# Fitting a minibinder to a GCN5-related N-acetyltransferase

A tyrosine on one helix of the target, a GCN5-related N-acetyltransferase, offered both an aromatic ring for packing and a hydroxyl for hydrogen bonding. In the starting model, the third helix and the tail of a 66-residue minibinder converged on it. All structures and outcomes here were computed rather than measured, with each mutation's effect judged from how a prediction scored the interface.

Target sequence: MDFSYKYITGDCLSSAELYTILMLRSEVFVVEQNCVYQDIDGEDLSQLTTHVICYSQDKKVAAYSRILYQHTSETGLAKIGRVIVQKKFRGLRLGSSLLQHSIDQIKQEKSANTITGMKLSAQSHLAKFYGALGFTSVGDVYDEDGIPHIDMISDLS

Starting binder: MSAEEILELIEEVKKLLEEKKFKEALKLAIKTAKEAFEFKEKTGEKEIAEYFWELMIASPGMSLKR

The predicted pose of the binder on its target:
């Protein structure tokens, strides 16, 4: 089973690509996860946003993440979020592959955007899995929708 | 804990999530994450821990939304 990755900045999205991304995020976060929050938050069409899309061989979206560079000039940190592995494709190591491809994409951009590292918000009990990928916990545990979270960073050195 | 026992914990977490018992699922998920990671460290076998991690990041109420 073969997968391919596509990286699209927000200002280069076709309407079909945008629709597919938003449909996937609605399906997973709202319908599957019953999470009510403003997922479409105004960041998706920016040239400082990169959409990471993993396609299956039959052109279905298998996995997705969003990289935000909007604050790198102030913090040096790109943010990885909106991480999805589509239900049908779970158990195939796509989550690890998706995260690694997201990290590699950030590394390619580092000189042009004053990037020194990257950040994500992790469920605190999963912190050790991100630790294996070079992330370190920072700050305090905080609650998000009843689930403890902690911010984690990784530098690009 | 054995691979079979950890897989049983994972299935129990899945059932609790399907039943929308999110507080109970979280308590068991914390234990399961610990056991899955320790199994990976002891044996070098990473498939169970990666499967559980993928389940958790895509499960109701537990995804990387931010």
């Amino acid at each position: 089973m073969d997968f391919s990755y596509k990286y699209i900045t927000g200002d280069c999205l076709s309407s079909a690509e945008l629709y597919t991304i938003l449909m996937l995020r609605s399906e997973v976060f709202v319908v599957e996860q019953n999470c009510v929050y403003q997922d479409i938050d105004g960041e998706d069409l920016s040239q400082l946003t990169t959409h990471v899309i993993c396609y299956s061989q039959d052109k279905k979206v298998a996995a997705y993440s969003r990289i935000l560079y909007q604050h790198t000039s102030e913090t040096g940190l790109a943010k990885i979020g909106r991480v999805i592995v589509q239900k049908k494709f779970r158990g195939l190591r796509l989550g690890s592959s998706l995260l690694q491809h997201s990290i590699d994409q950030i590394k390619q951009e580092k000189s042009a955007n004053t990037i020194t590292g990257m950040k994500l918000s992790a469920q605190s009990h999963l912190a050790k899995f991100y630790g294996a990928l070079g992330f370190t916990s920072v700050g305090d545990v905080y609650d998000e929708d009843g689930i403890p979270h902690i911010d984690m960073i990784s530098d690009l050195s | 804990m054995s691979a079979e026992e950890i897989l049983e914990l994972i299935e129990e977490v899945k059932k609790l999530l399907e039943e929308k018992k999110f507080k109970e699922a979280l308590k068991l998920a914390i234990k399961t994450a610990k056991e899955a990671f320790e199994f990976k460290e002891k044996t070098g076998e990473k498939e169970i821990a990666e499967y559980f991690w993928e389940l958790m990041i895509a499960s109701p109420g537990m995804s990387l939304k931010r």

That tyrosine was the target's Tyr130. Each candidate was made by mutating the running best, initially the starting binder. In the contacts below, the binder residue comes first and its target partners follow.

## The tail and the helical face

The first candidate put phenylalanine in place of Met62 and isoleucine in place of Leu64. Met62 had touched the target's Gln123 and Ile147, while Leu64 lay against Val83 and Tyr130 and paired its backbone with Arg82 and Val83. The modelled interaction became much stronger, making this the running best. In a shifted pose, Phe62 met His125, and Ile64 kept the leucine's contacts while adding Leu99 and Leu120. Fuller hydrophobic packing may have helped, though neither mutation was tested alone.

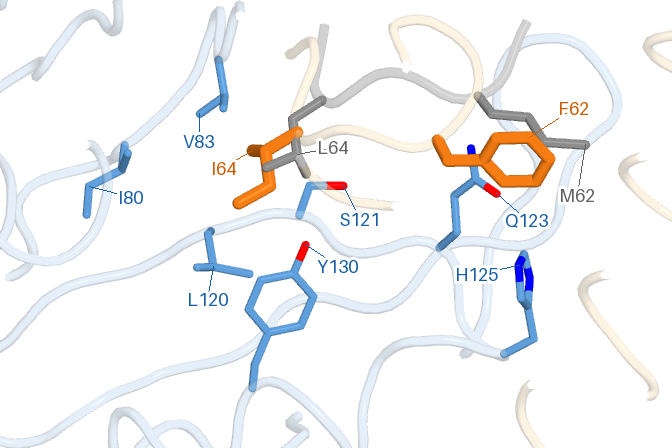
Isoleucine in place of Leu64 and phenylalanine in place of Met62, with old side chains gray, new ones orange, and target residues, including Val83, His125 and Tyr130, blue. Only one of the repeated predictions is pictured each time, with dashes for its possible hydrogen bonds; only those that persist from model to model count as bonds in the text.

Next came aspartate in place of Phe52 and lysine in place of Arg66. Phe52 had covered the target's Leu126 and Phe129, and Arg66 had rested on Tyr37 and formed salt bridges with Glu144 and Asp145. This candidate was predicted to bind far worse and could not be placed reliably. Since lysine preserves the positive charge, the likelier cause was a carboxylate facing a hydrophobic patch.

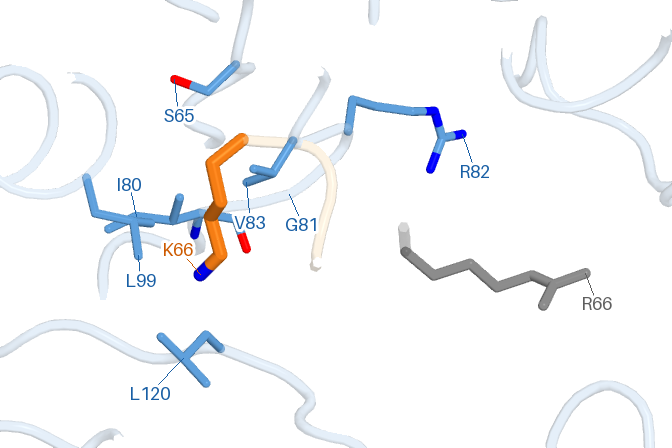
Lysine in place of Arg66, overlaid on the earlier pose near target Ile80, Arg82 and Val83.

Methionine in place of Ile30 and aspartate in place of Phe37 altered the second helix, where Ile30 had touched the target's His125 and Phe37 its Lys128 and Phe129. The pair was computed to be highly unfavorable. No dependable pose emerged, so lost aromatic packing is only a plausible explanation.

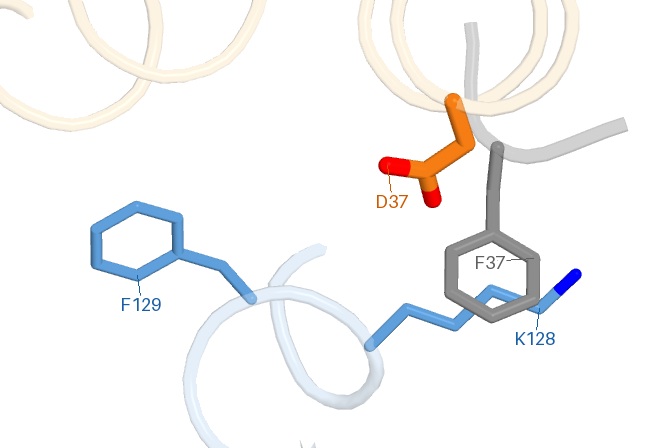
Aspartate in place of Phe37, with target Lys128 and Phe129.

Tryptophan in place of Phe37 changed that same contact with the target's Lys128 and Phe129, this time alone. It was predicted to stabilize the complex and was carried forward. Trp37 kept both partners and reached Ala132, suggesting that the larger ring covered more of the target helix.

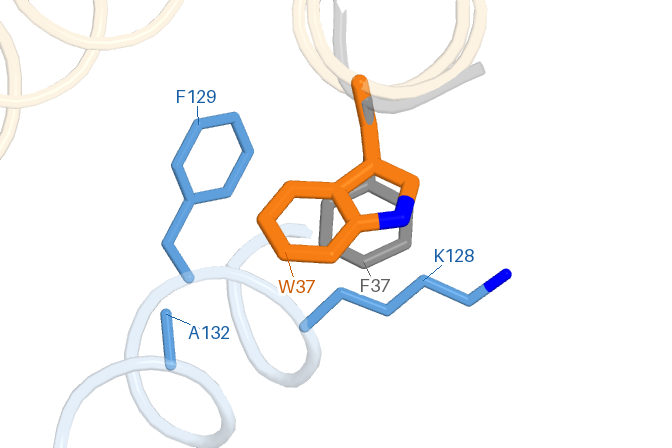
Tryptophan in place of Phe37, with target Lys128, Phe129 and Ala132.

Another candidate carried isoleucine in place of Phe22, which had leaned on the target's Gln33, and arginine in place of Ala49, which had grazed Phe129. It was far inferior by the score, and its position on the target was uncertain. Arginine may have crowded a space suited to alanine, or the missing ring may have mattered.

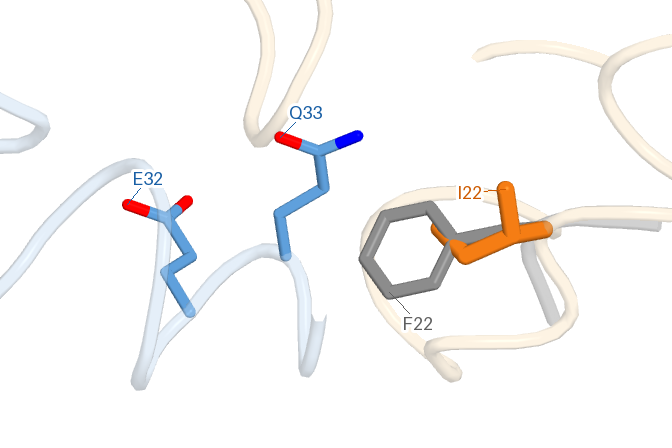
Isoleucine in place of Phe22, overlaid on the earlier pose beside target Glu32 and Gln33.

Isoleucine in place of Leu17 came with serine in place of Ala58. Leu17 had no consistent target partner, while Ala58 touched Val85 and hydrogen-bonded through its backbone to Arg90. The candidate was predicted to bind better, and both mutations entered the running best. Their own contacts were unchanged, and small rearrangements elsewhere, including Ile57 meeting Leu99, did not clearly explain the gain.

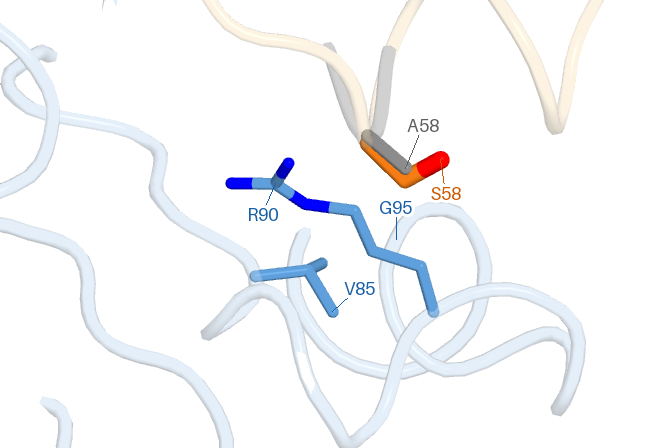
Serine in place of Ala58, with target Val85, Arg90 and Gly95.

## Around the target's Phe129 and Tyr130

Aspartate in place of Trp37 and leucine in place of Phe52 exchanged rings that had both rested on the target's Phe129. The modelled interaction grew much weaker. Asp37 formed a salt bridge with Lys128 but gave up Phe129 and Ala132, and Leu52 made no lasting contact. An ion pair apparently could not repay the lost packing.

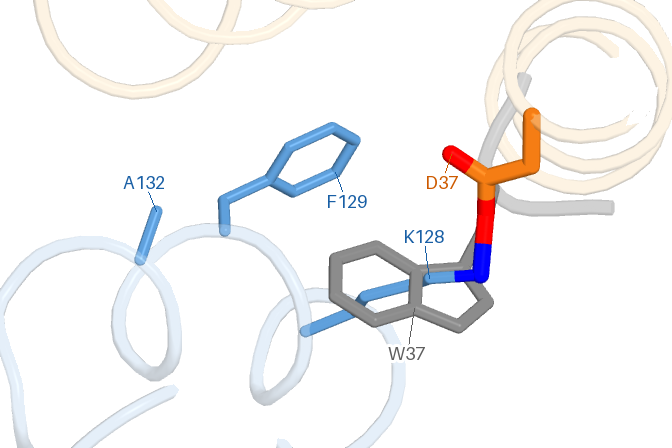
Aspartate in place of Trp37, with target Lys128, Phe129 and Ala132.

The next candidate had histidine in place of Lys20, which had touched the target's Glu32, and phenylalanine in place of Ile64, which had nestled among Val83, Leu120 and Tyr130. These were predicted to destabilize the complex severely. His20 lost its partner, and Phe64 lay on Gly81 and Val83 without the backbone pairing to Arg82 and Val83. The ring was perhaps too bulky to let the tail sit properly.

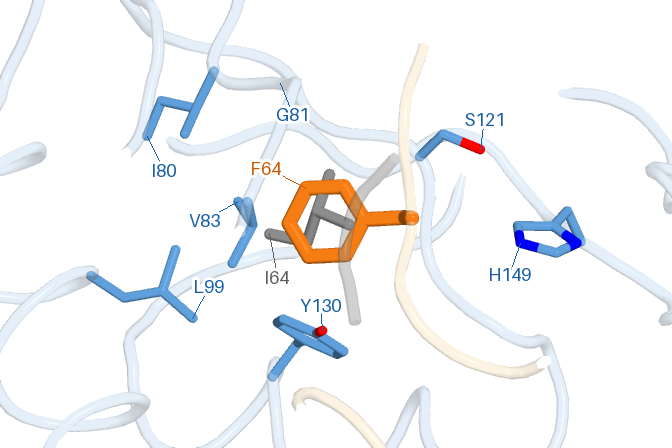
Phenylalanine in place of Ile64, with target Gly81, Val83 and Tyr130.

On the third helix, tyrosine went in place of both Trp53 and Glu54. Trp53 had packed against the target's Leu126, Phe129 and Tyr130, and Glu54 had hydrogen-bonded to the backbone of Leu94, Gly95 and Ser96. Predicted binding was far worse. The binder adopted a different pose, with Tyr53 at Val138, Gly139 and Asp151 and Tyr54 unengaged. Backbone amides at the start of a helix welcome a carboxylate, so losing Glu54 may have removed an anchor, as may losing Trp53.

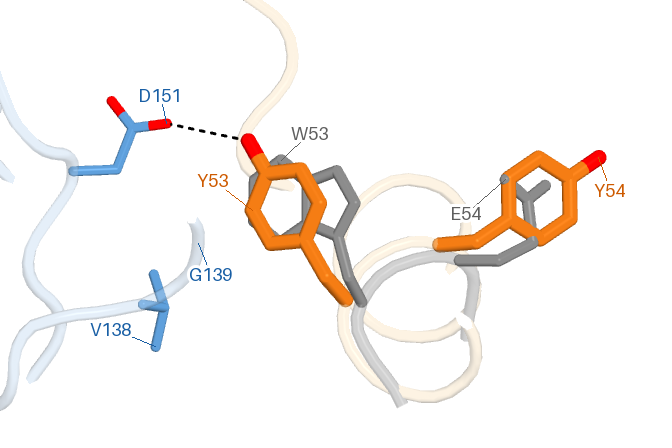
Tyrosine in place of Trp53 and Glu54, with the old binder overlaid on the new pose near target Val138, Gly139 and Asp151.

Aspartate in place of Trp37 was then paired with glutamate in place of Ser58. Trp37 had spanned the target's Lys128, Phe129 and Ala132, and Ser58 had contacted Val85 and Arg90. By the score, this candidate was greatly inferior. Glu58 gained hydrogen bonds to the backbone of Gly91, Leu94 and Gly95, but Asp37 retained only Lys128. The missing ring may have outweighed the new bonds.

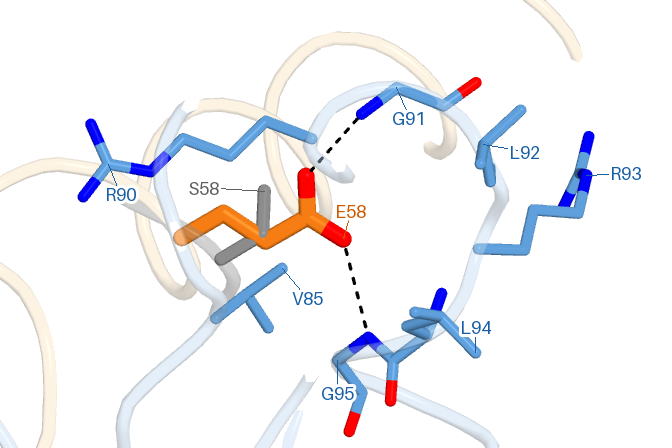
Glutamate in place of Ser58, with target Val85 and Arg90 through Gly95.

## The rim and the binder's helices

Phenylalanine in place of Ala33 accompanied lysine in place of Pro60. Ala33 had just brushed the target's His125, Leu126 and Phe129, while Pro60 sat against Glu32, Gln33 and Arg90. The modelled interaction weakened. Phe33 packed against Leu126 and Phe129, and Lys60 against Gln33 and Ile147, but the binder's Lys20 and Phe22 came away from Glu32. Added bulk on one side may have cost contact on the other.

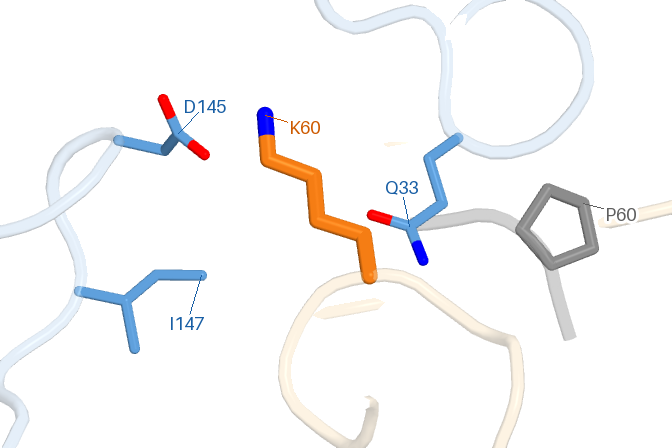
Lysine in place of Pro60, with the old binder overlaid on the new pose near target Gln33, Asp145 and Ile147.

Valine in place of Ile48 shortened a side chain with no regular target partner. Predicted binding was essentially unchanged, and the running best kept isoleucine. Val48 likewise stayed out of the interface, which probably explains the indifference.

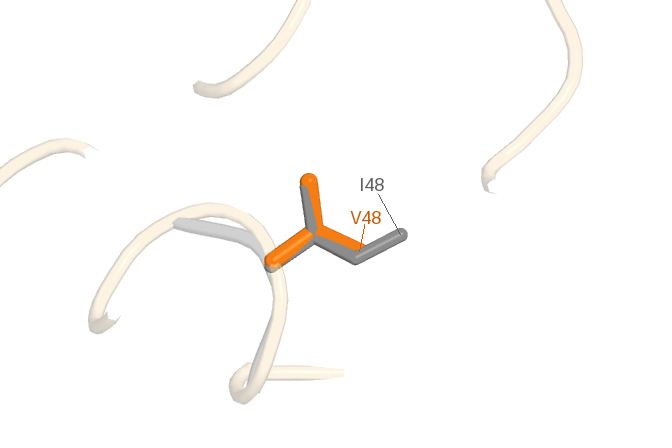
Valine in place of Ile48, with no target residue near enough to show.

Arginine in place of Phe52 and valine in place of Ile57 followed. Phe52 had covered the target's Leu126 and Phe129, and Ile57 had touched Val83, Gly95 and Leu99. The combination was computed to be very unfavorable. In a different pose, Arg52 found no stable partner and Val57 lay at Val138 and Asp151. Reduced hydrophobic surface probably made the original site less attractive.

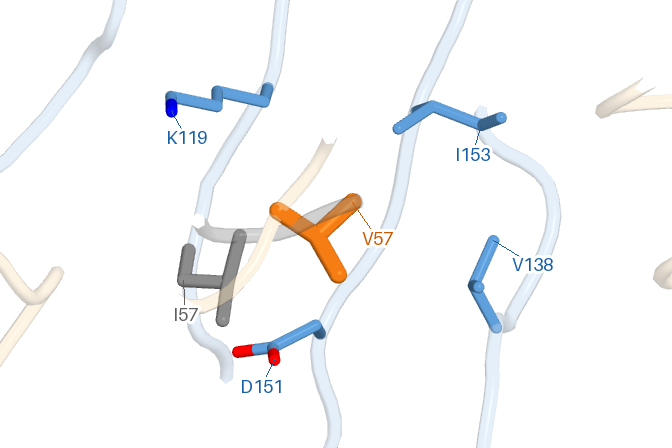
Valine in place of Ile57, with the old binder overlaid on the new pose near target Val138 and Asp151.

Phenylalanine in place of Ile30, a neighbor of the target's His125, was tested alone. The modelled interaction became far weaker. Phe30 still touched His125, but the binder shifted and its Lys20 and Phe22 lost their contacts around Glu32. This position seems to have had little room for a rigid ring.

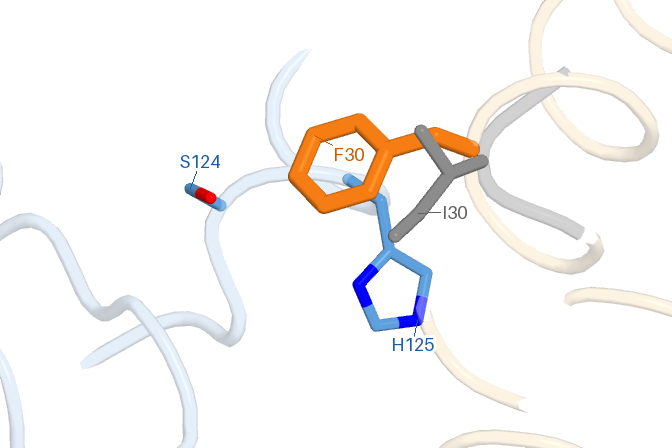
Phenylalanine in place of Ile30, with target Ser124 and His125.

## The target's Gly95 helix and the surrounding contacts

One candidate combined glutamine in place of Leu26, which had touched the target's Ile147, with tyrosine in place of Glu54, which had capped the helix beginning at Leu94. It was predicted to bind much worse. Gln26 kept Ile147 and added a hydrogen bond to His125, whereas Tyr54 merely lay against Arg93 and Ser96. The vanished capping bonds were the likelier cause.

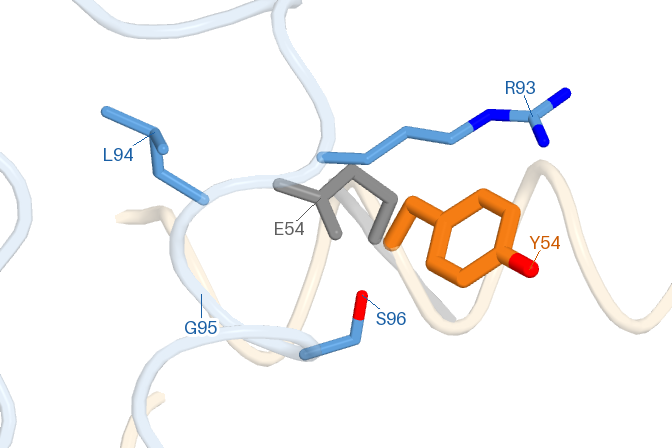
Tyrosine in place of Glu54, with target Arg93 through Ser96.

Aspartate in place of Trp37 and lysine in place of Pro60 were also tried together, changing contacts around the target's Phe129 and Gln33, respectively. The prediction was a greatly destabilized complex. The pose shifted, with Asp37 touching only Lys128, Lys60 only Gln33, and the binder's Lys20 and Phe22 losing Glu32. Both patches appeared to suffer.

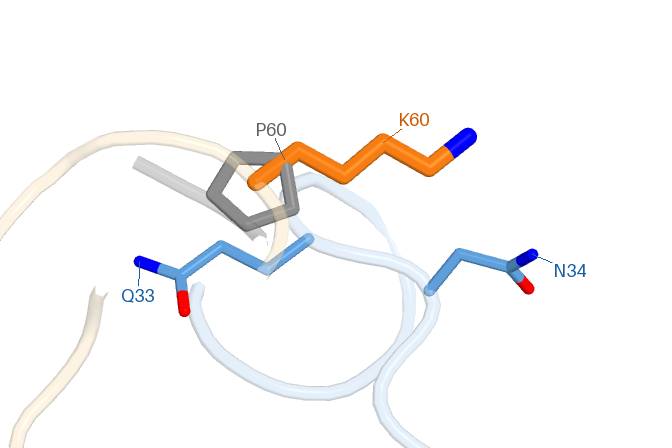
Lysine in place of Pro60, with the old binder overlaid on the new pose near target Gln33 and Asn34.

Alanine in place of Glu54 was joined by glutamate in place of Ile64. Glu54 had bonded to the target's Leu94 through Ser96, and Ile64 had packed among Val83, Leu120 and Tyr130. This candidate proved far inferior by the score and yielded no trustworthy pose. Removing the cap and bringing charge into a hydrophobic pocket could each have contributed.

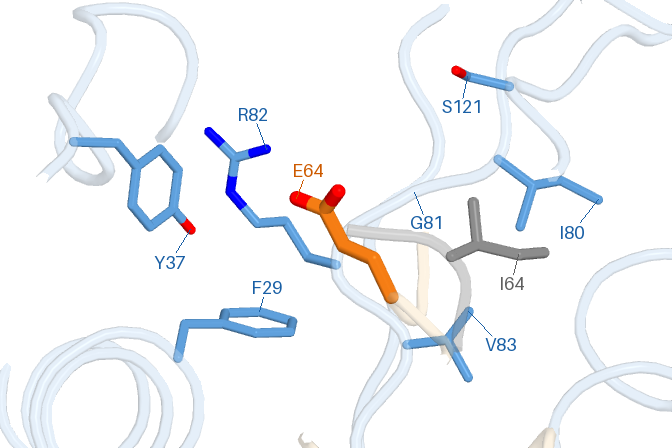
Glutamate in place of Ile64, overlaid on the earlier pose near target Gly81, Arg82 and Val83.

Arginine in place of Glu54 and aspartate in place of Ser58 changed the same helix cap and the adjacent contact with the target's Val85 and Arg90. The modelled interaction weakened sharply. The binder shifted, and neither new residue held a target contact. Arginine plausibly suited the partially positive end of the helix poorly.

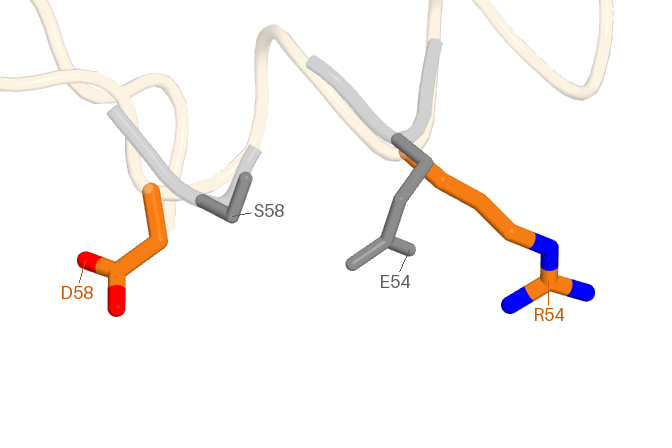
Arginine in place of Glu54 and aspartate in place of Ser58, with the old binder overlaid on the new pose and no target residue near enough to show.

Histidine in place of Phe22 came with glutamate in place of Ala33. Phe22 had rested on the target's Glu32 and Gln33, and Ala33 had skimmed His125, Leu126 and Phe129. The pair was computed to be unfavorable. His22 scarcely reached Gln33, Glu33 pressed against Phe129, Trp37 lost Ala132, and Phe52 lost Leu126. A charge beside the aromatic cluster may have disturbed it, though the mutations were not separated.

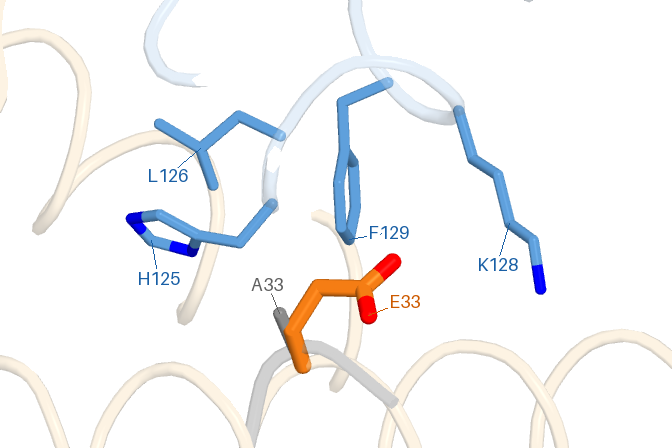
Glutamate in place of Ala33, with target His125, Leu126, Lys128 and Phe129.

## The whole interface

The overall best carried isoleucine in place of Leu17, tryptophan in place of Phe37, serine in place of Ala58, phenylalanine in place of Met62 and isoleucine in place of Leu64. It was predicted to bind far better than the start, with a confidently modelled interface.

Final binder: MSAEEILELIEEVKKLIEEKKFKEALKLAIKTAKEAWEFKEKTGEKEIAEYFWELMISSPGFSIKR

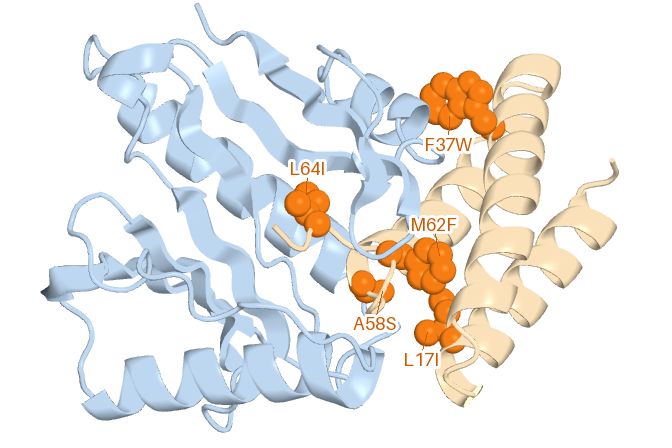
The final complex, with the target pale blue, the binder pale orange and side chains that differ from the start as orange spheres.

The predictions favored aromatic side chains at binder positions 37, 52 and 53, covering the target's surface from Leu126 to Ala132, with the clearest evidence for tryptophan at 37. They also favored glutamate at 54 to cap the target's Leu94 through Ser96, beside a hydrophobic Ile57 and a small residue at 58. In the tail, the preferred arrangement had an aliphatic Ile64 packed against Val83, Leu120 and Tyr130, its backbone paired with Arg82 and Val83, and basic residues at 65 and 66 facing the target's acidic Glu144 and Asp145. Binder Phe22 and Pro60 covered the rim at Glu32 and Gln33.

The predictions disfavored phenylalanine at binder position 30. With less certainty, because those mutations came in pairs, they also argued against charge at 33, 37, 52 or 64, a ring at 64, lysine at 60, and giving up either the ring at 52 or the carboxylate at 54.